# Editing a minibinder against an Orbaceae STAS domain protein

The target was a STAS domain-containing protein from Orbaceae: MSQSVQWQKQQQTLVLSGVLDRNTLNTIWQETDIAQNMQSIDVSALTRVDSAGLALLAYYCTHHDIALRGVSSQLSTLIELYNLSTVIKVQ

The starting design was a 66-residue minibinder: SEKEIIRELEKLEKQIKEMLKKGKASKEEVIEIVPKVFDFLANNDLPEKYSKKLRKLLFELLKSNQ

Co-folded model of the target and the binder:
Amino acid sequence: MSQSVQWQKQQQTLVLSGVLDRNTLNTIWQETDIAQNMQSIDVSALTRVDSAGLALLAYYCTHHDIALRGVSSQLSTLIELYNLSTVIKVQ
Amino acid sequence: SEKEIIRELEKLEKQIKEMLKKGKASKEEVIEIVPKVFDFLANNDLPEKYSKKLRKLLFELLKSNQ
């Protein structure tokens, strides 16, 4: 597979890497307990996030009270574009 | 056309309102509808009154799963 997303738990941080989009998000989606006991999601190693990937991040941030870490300027622009700063906590 | 854009807007709003009426949207429903709303807003130049209304409904949906 030429594009994928990977995840790894490091203590209370869920670290994501690779591409998070409508074609890859099922790797995260299918993990039933992936967000349990997580305080943050580190997105610094994501190379691409589309609208479906952003929806998944917003879901975890609001549903599990999780903050994003390592937000790139490109991702920050998308968060501001959709006015999501009120529902997504960025550290 | 503008008429088709407004029709699509009203369809999205109806879907979100029905999910909110049920009290809680499932994880599957959220990941299906939220990207459609994001893409719709990104691909269409809407007057602010329409885009603001749609974003408000979207935020209510996201918060309803808490």

The site was mostly helical. The binder's second helix lay across target Ala52 and Ala55, reaching Trp29 and Tyr59 at one end and Arg22, Ser51 and Tyr82 at the other. Its third helix met the target loop carrying Asn83, Leu84 and Val87. All structures and binding effects here were computed, so they are informed guesses rather than measurements.

1. With K63M+N65W, the binder was predicted to bind less readily. Its Lys63 had rested against target Val87, and its Asn65 against target His63. The variant could not be placed reliably, leaving the cause unclear, and the starting design was kept.

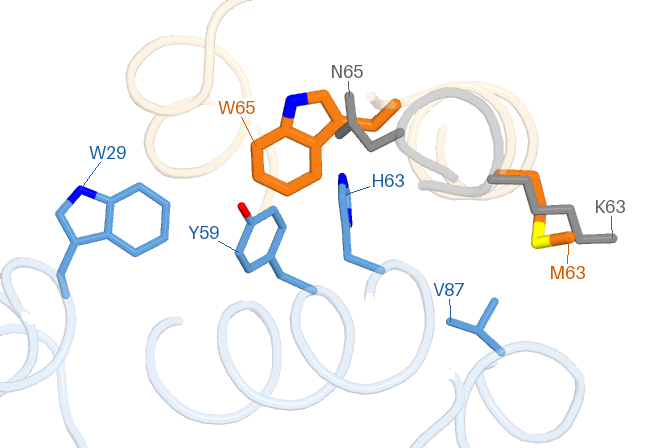
K63M+N65W near target Trp29, Tyr59, His63 and Val87, with old side chains gray, new ones orange and target residues blue. Each close-up shows one of several predicted models, with close polar atoms joined by dashes; the text counts only contacts that most of the models share.

2. V30A+D39L+K63L came with a predicted affinity loss and no dependable pose. Binder Val30 and Lys63 had touched target Tyr59 and Val87, while binder Asp39 had made a salt bridge to Arg22 and a hydrogen bond to Ser51. Leucine's side chain can make neither bond, which may have contributed.

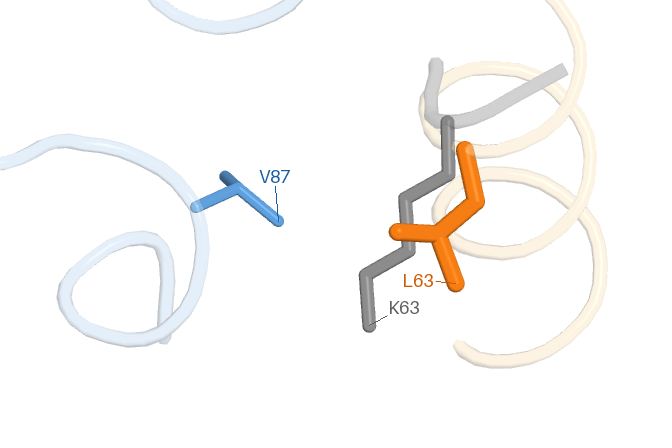
K63L beside target Val87, overlaid on the earlier pose.

3. For P35F, modelled engagement of the target waned. Binder Pro35 had sat against target Ala52 and Ala55. No clear arrangement emerged with phenylalanine, perhaps because its ring was too bulky for such a close approach.

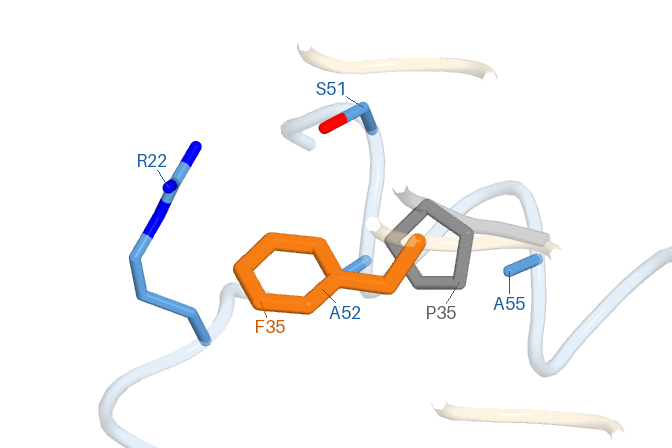
P35F with target Arg22, Ser51, Ala52 and Ala55.

4. The L62N+N65V+Q66T variant was expected to associate less readily, and its placement was uncertain. Binder Leu62 had packed against target Ala58, with a backbone hydrogen bond to Thr62. Binder Asn65 had contacted target His63, which binder Gln66 only grazed. Making position 62 polar was one plausible cost.

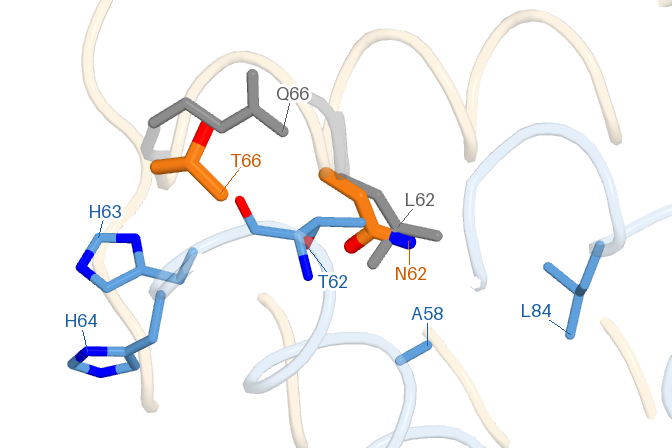
L62N+Q66T near target Ala58, Thr62 and His63, overlaid on the earlier pose.

5. With V34E in place, predicted binding fell. Binder Val34 had covered target Ala55, whose methyl group offers nothing to a charge. The penalty for burying glutamate could explain why no convincing complex appeared.

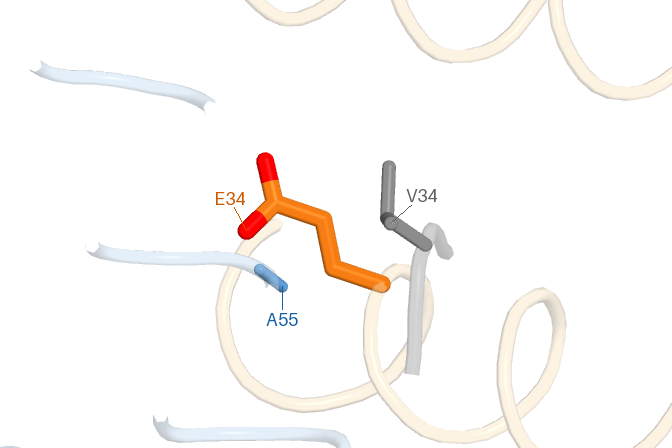
V34E beside target Ala55.

6. Carrying K27I+V30M+D39H, the binder was modelled as binding less readily, without a settled pose. Its Lys27 had leaned on target Trp29 and Tyr59 and hydrogen-bonded to the Trp29 backbone, and its Val30 had also met Tyr59. As in trial 2, removing the acid opposite target Arg22 was a suspect.

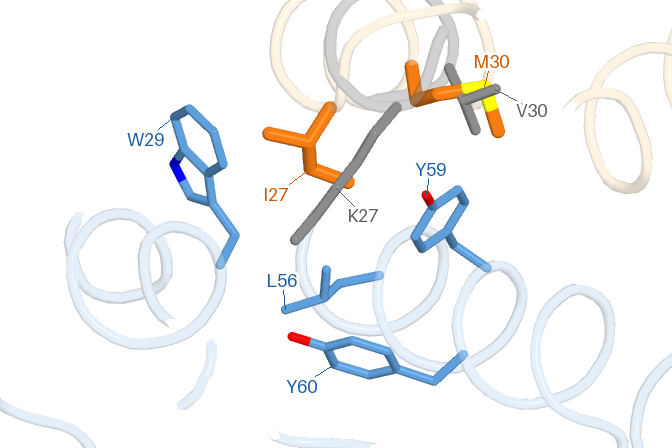
K27I+V30M with target Trp29, Leu56, Tyr59 and Tyr60.

7. V30D+F38Q+F59W brought a computed drop in affinity and no trustworthy structure. Binder Phe38 had nestled among target Ser51, Leu54, Ala55, Tyr82 and Leu84, with binder Val30 on Tyr59 and binder Phe59 on Asn83 and Leu84. Polar replacements at 30 and 38 probably suited these largely nonpolar surfaces poorly.

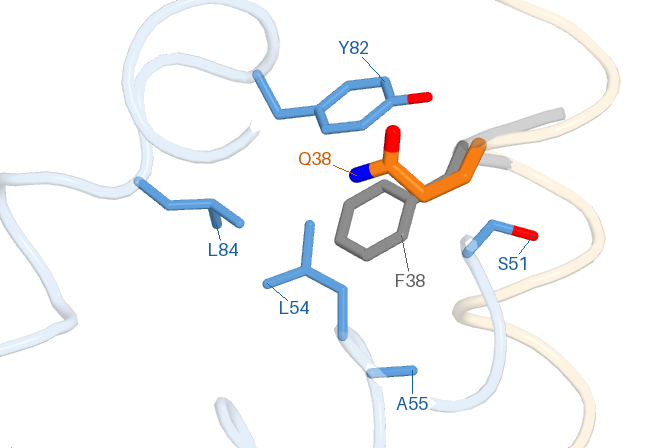
F38Q among target Ser51, Leu54, Ala55, Tyr82 and Leu84, overlaid on the earlier pose.

8. With V30M alone, predicted engagement persisted about unchanged. Binder Met30 lay against target Tyr59 as valine had, suggesting room for a longer nonpolar chain and pointing to the other edits in trial 6. The starting design remained the best design so far.

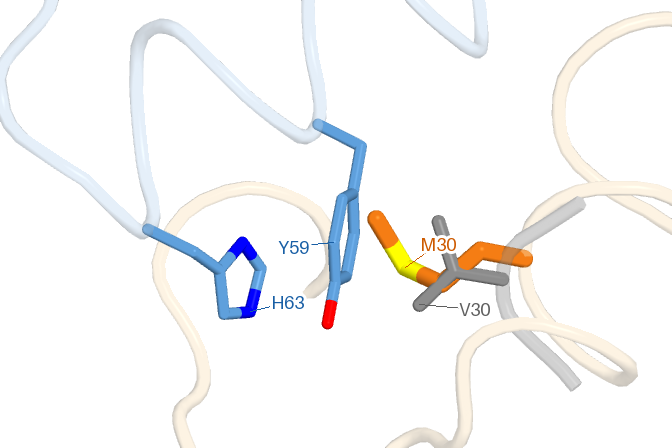
V30M beside target Tyr59 and His63.

9. The F38M+F59K variant was predicted to associate more readily. Binder Met38 kept target Ser51, Leu54 and Tyr82, gave up Ala55 and Leu84, and added a backbone hydrogen bond to Tyr82. Binder Lys59 kept target Asn83, traded Leu84 for Val87 and hydrogen-bonded to Thr86. Binder Arg55 also gained a hydrogen bond to the target's Leu81 backbone. Flexible chains may have fitted better than rigid rings, though neither edit was tested alone. Both were carried forward.

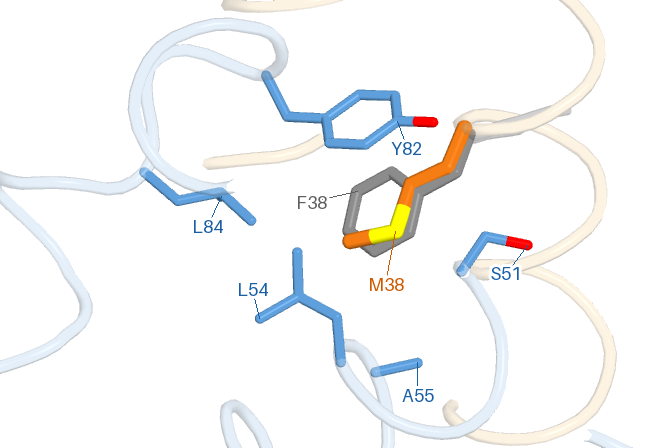
F38M among target Ser51, Leu54, Ala55, Tyr82 and Leu84.

10. E28R made little difference to computed affinity and was not kept. Binder Glu28 had rested on target Trp29, whereas arginine only brushed it, so this contact seemed to matter little.

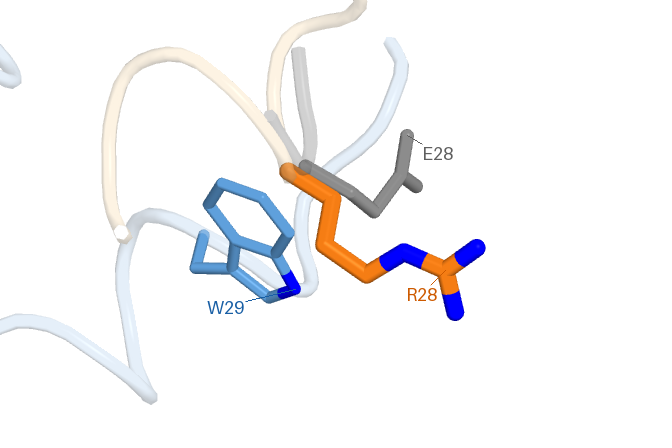
E28R beside target Trp29.

11. With P35A in place, predicted binding rose sharply. Binder Ala35 kept target Ala52 but left Ala55. Elsewhere, binder Ile31 and Leu62 gained target Tyr59 and binder Leu58 reached Tyr82, although binder Lys63 slipped from Val87. Alanine is small and, unlike proline, supports regular helical hydrogen bonding, which may have let both helices seat better. The edit joined the best design so far.

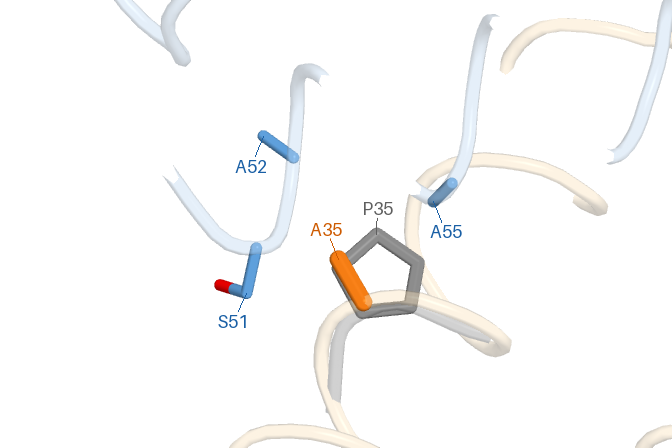
P35A with target Ser51, Ala52 and Ala55.

12. Given E28R+I31Y+K63R, the binder was expected to bind less readily. Its Tyr31 traded target Tyr59 for Leu25 and hydrogen-bonded to the Ala52 backbone, its Arg63 met Val87, and its Arg28 skimmed Trp29. Contacts with target Leu84 appeared, but binder Lys27 lost its bond to Trp29, binder Ala35 left Ala52 and binder Leu58 left Tyr82. The larger ring may have shifted the binder. These edits were dropped.

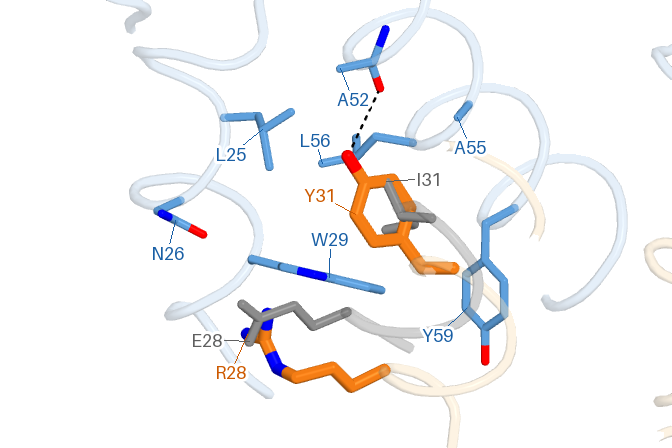
E28R+I31Y with target Leu25, Trp29, Ala52, Ala55, Leu56 and Tyr59.

13. For K27W+M38V+K59L, modelled engagement waned steeply, leaving no reliable pose. Binder Lys27 had hydrogen-bonded to target Trp29 and Tyr60, and binder Lys59 had touched Asn83. Valine may have been too short to span target Leu54 and Tyr82 as binder Met38 had, but the effects could not be separated.

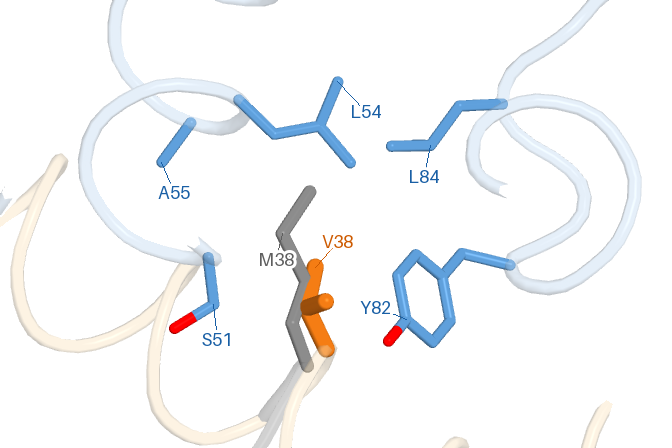
M38V among target Ser51, Leu54, Ala55, Tyr82 and Leu84.

14. The K27M+E28D+D39V variant was predicted to associate far less readily than the best design so far, and its position was unresolved. Binder Lys27 and Glu28 had both contacted target Trp29. Once again, losing binder Asp39's bonds to Arg22 and Ser51 was a likely contributor.

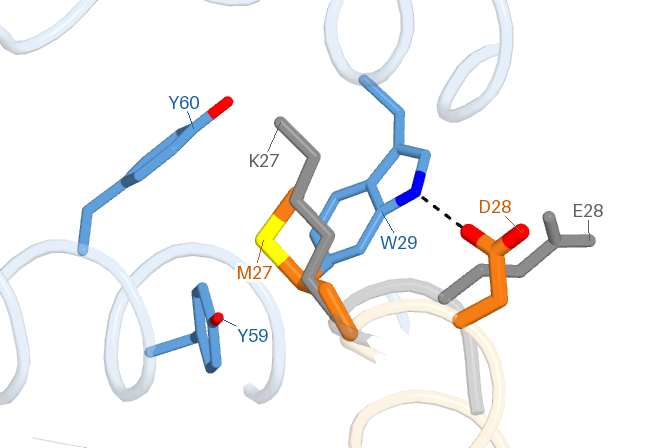
K27M+E28D with target Trp29, Tyr59 and Tyr60.

15. With L41A+L62V in place, computed binding fell a long way, and no credible complex emerged. Binder Leu41 had reached target Tyr82, while binder Leu62 had covered Ala58, Tyr59 and Thr62. Both replacements were nonpolar but shorter, suggesting that reach mattered at one or both positions.

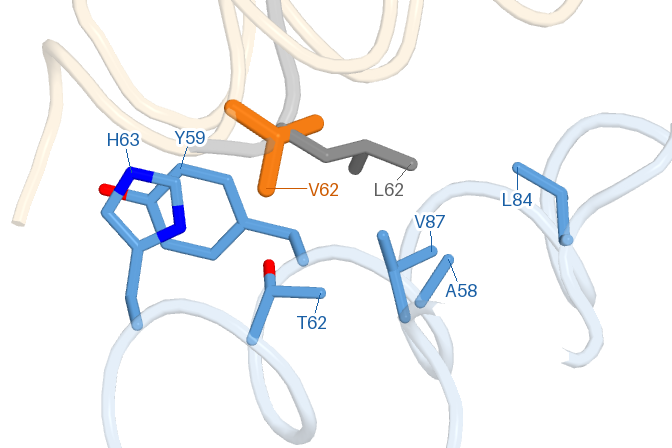
L62V near target Ala58, Tyr59, Thr62 and His63, overlaid on the earlier pose.

16. With K59M+L62N, the binder was predicted to bind far less readily and could not be positioned with confidence. Its Lys59 had met target Asn83. As in trial 4, asparagine probably stood in poorly for binder Leu62 against target Ala58 and its neighbours.

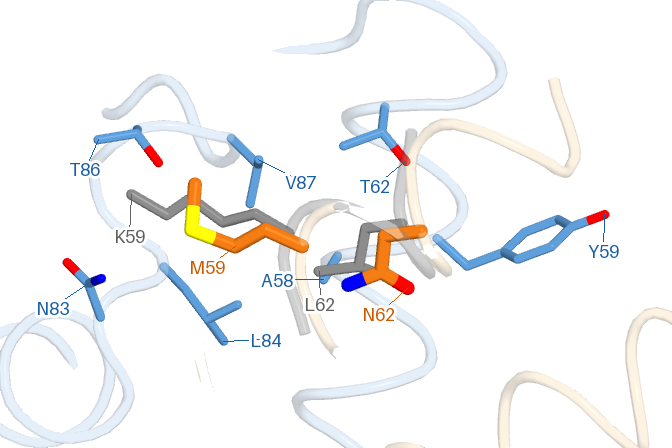
K59M+L62N with target Ala58, Tyr59, Thr62, Asn83 and Val87.

17. R55M registered a predicted affinity loss and was discarded. Binder Arg55 had hydrogen-bonded to the target's Leu81 backbone and lain against Tyr82 and Asn83. Methionine cannot donate that bond and hardly reached this patch. Binder Met38 gained target Leu84 but lost its bond to Tyr82, and binder Leu41 and Leu58 left that ring too, suggesting that arginine had steadied the whole cluster.

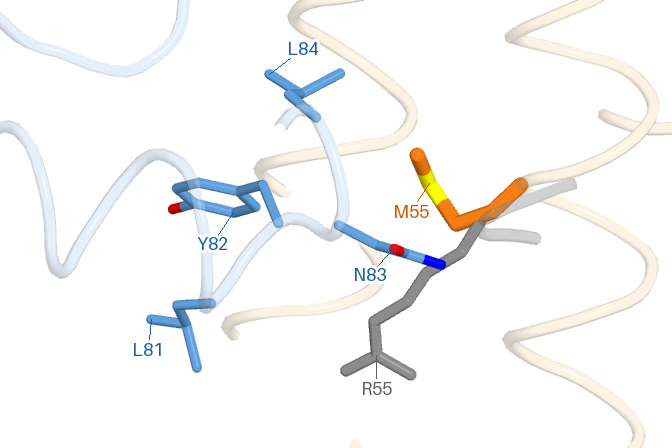
R55M with target Leu81, Tyr82, Asn83 and Leu84.

18. For K27M+I31V+S64L, modelled engagement intensified. Binder Met27 gave up lysine's hydrogen bonds and lay against target Trp29, Tyr59 and Tyr60, an aromatic setting that generally suits methionine. Binder Val31 kept Trp29, Ala55 and Leu56 but left Tyr59, and binder Leu64 retained serine's backbone bond to His63. Binder Ala35 gained target Ser51, while binder Leu62 lost Thr62. No single edit could be credited, and all three were kept.

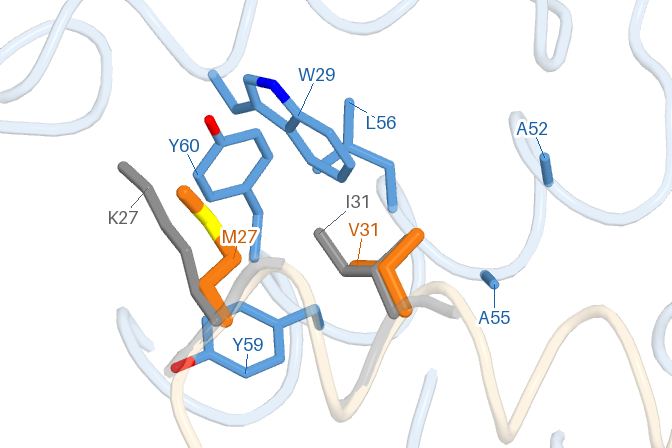
K27M+I31V with target Trp29, Ala55, Leu56, Tyr59 and Tyr60.

The overall best design carried K27M+I31V+P35A+F38M+F59K+S64L and was predicted to bind far better than the start: SEKEIIRELEKLEKQIKEMLKKGKASMEEVVEIVAKVMDFLANNDLPEKYSKKLRKLLKELLKLNQ

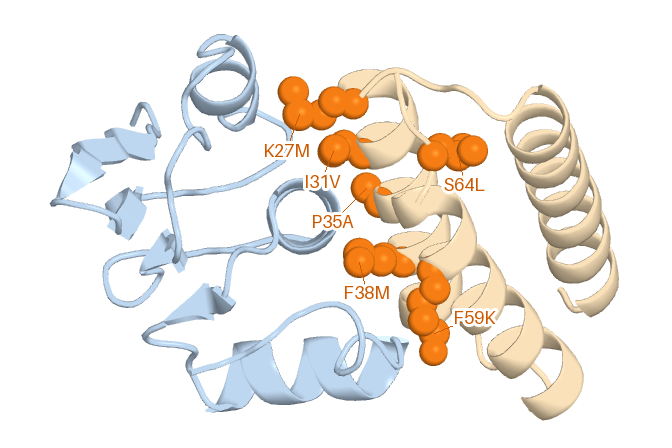
The final complex, with the target pale blue, the binder pale orange and side chains that differ from the start as orange spheres.

Against this target, the predictions favored a compact, nonpolar face on the binder's second helix: Val31, Val34 and especially Ala35, over the target helix bearing Ala52 and Ala55. On either side, binder Met27 met the aromatic rings of target Trp29, Tyr59 and Tyr60, and binder Met38 spanned Leu54 and Tyr82, although both methionines arrived with other edits. Binder position 30 accepted valine or methionine, and position 28 either charge.

The predictions also favored binder Arg55 bonding to the target's Leu81 backbone, binder leucines at 41 and 58 against Tyr82 and at 62 against Ala58 and Tyr59, and binder Lys59 along the Asn83 loop. Binder Asp39 looked worth keeping opposite target Arg22, though it was never changed alone. Single edits argued against proline or a bulky ring at 35, an acid at 34 and removing the arginine at 55. Combined edits cautioned, less firmly, against tyrosine at 31 and short or polar replacements at 38 and 62.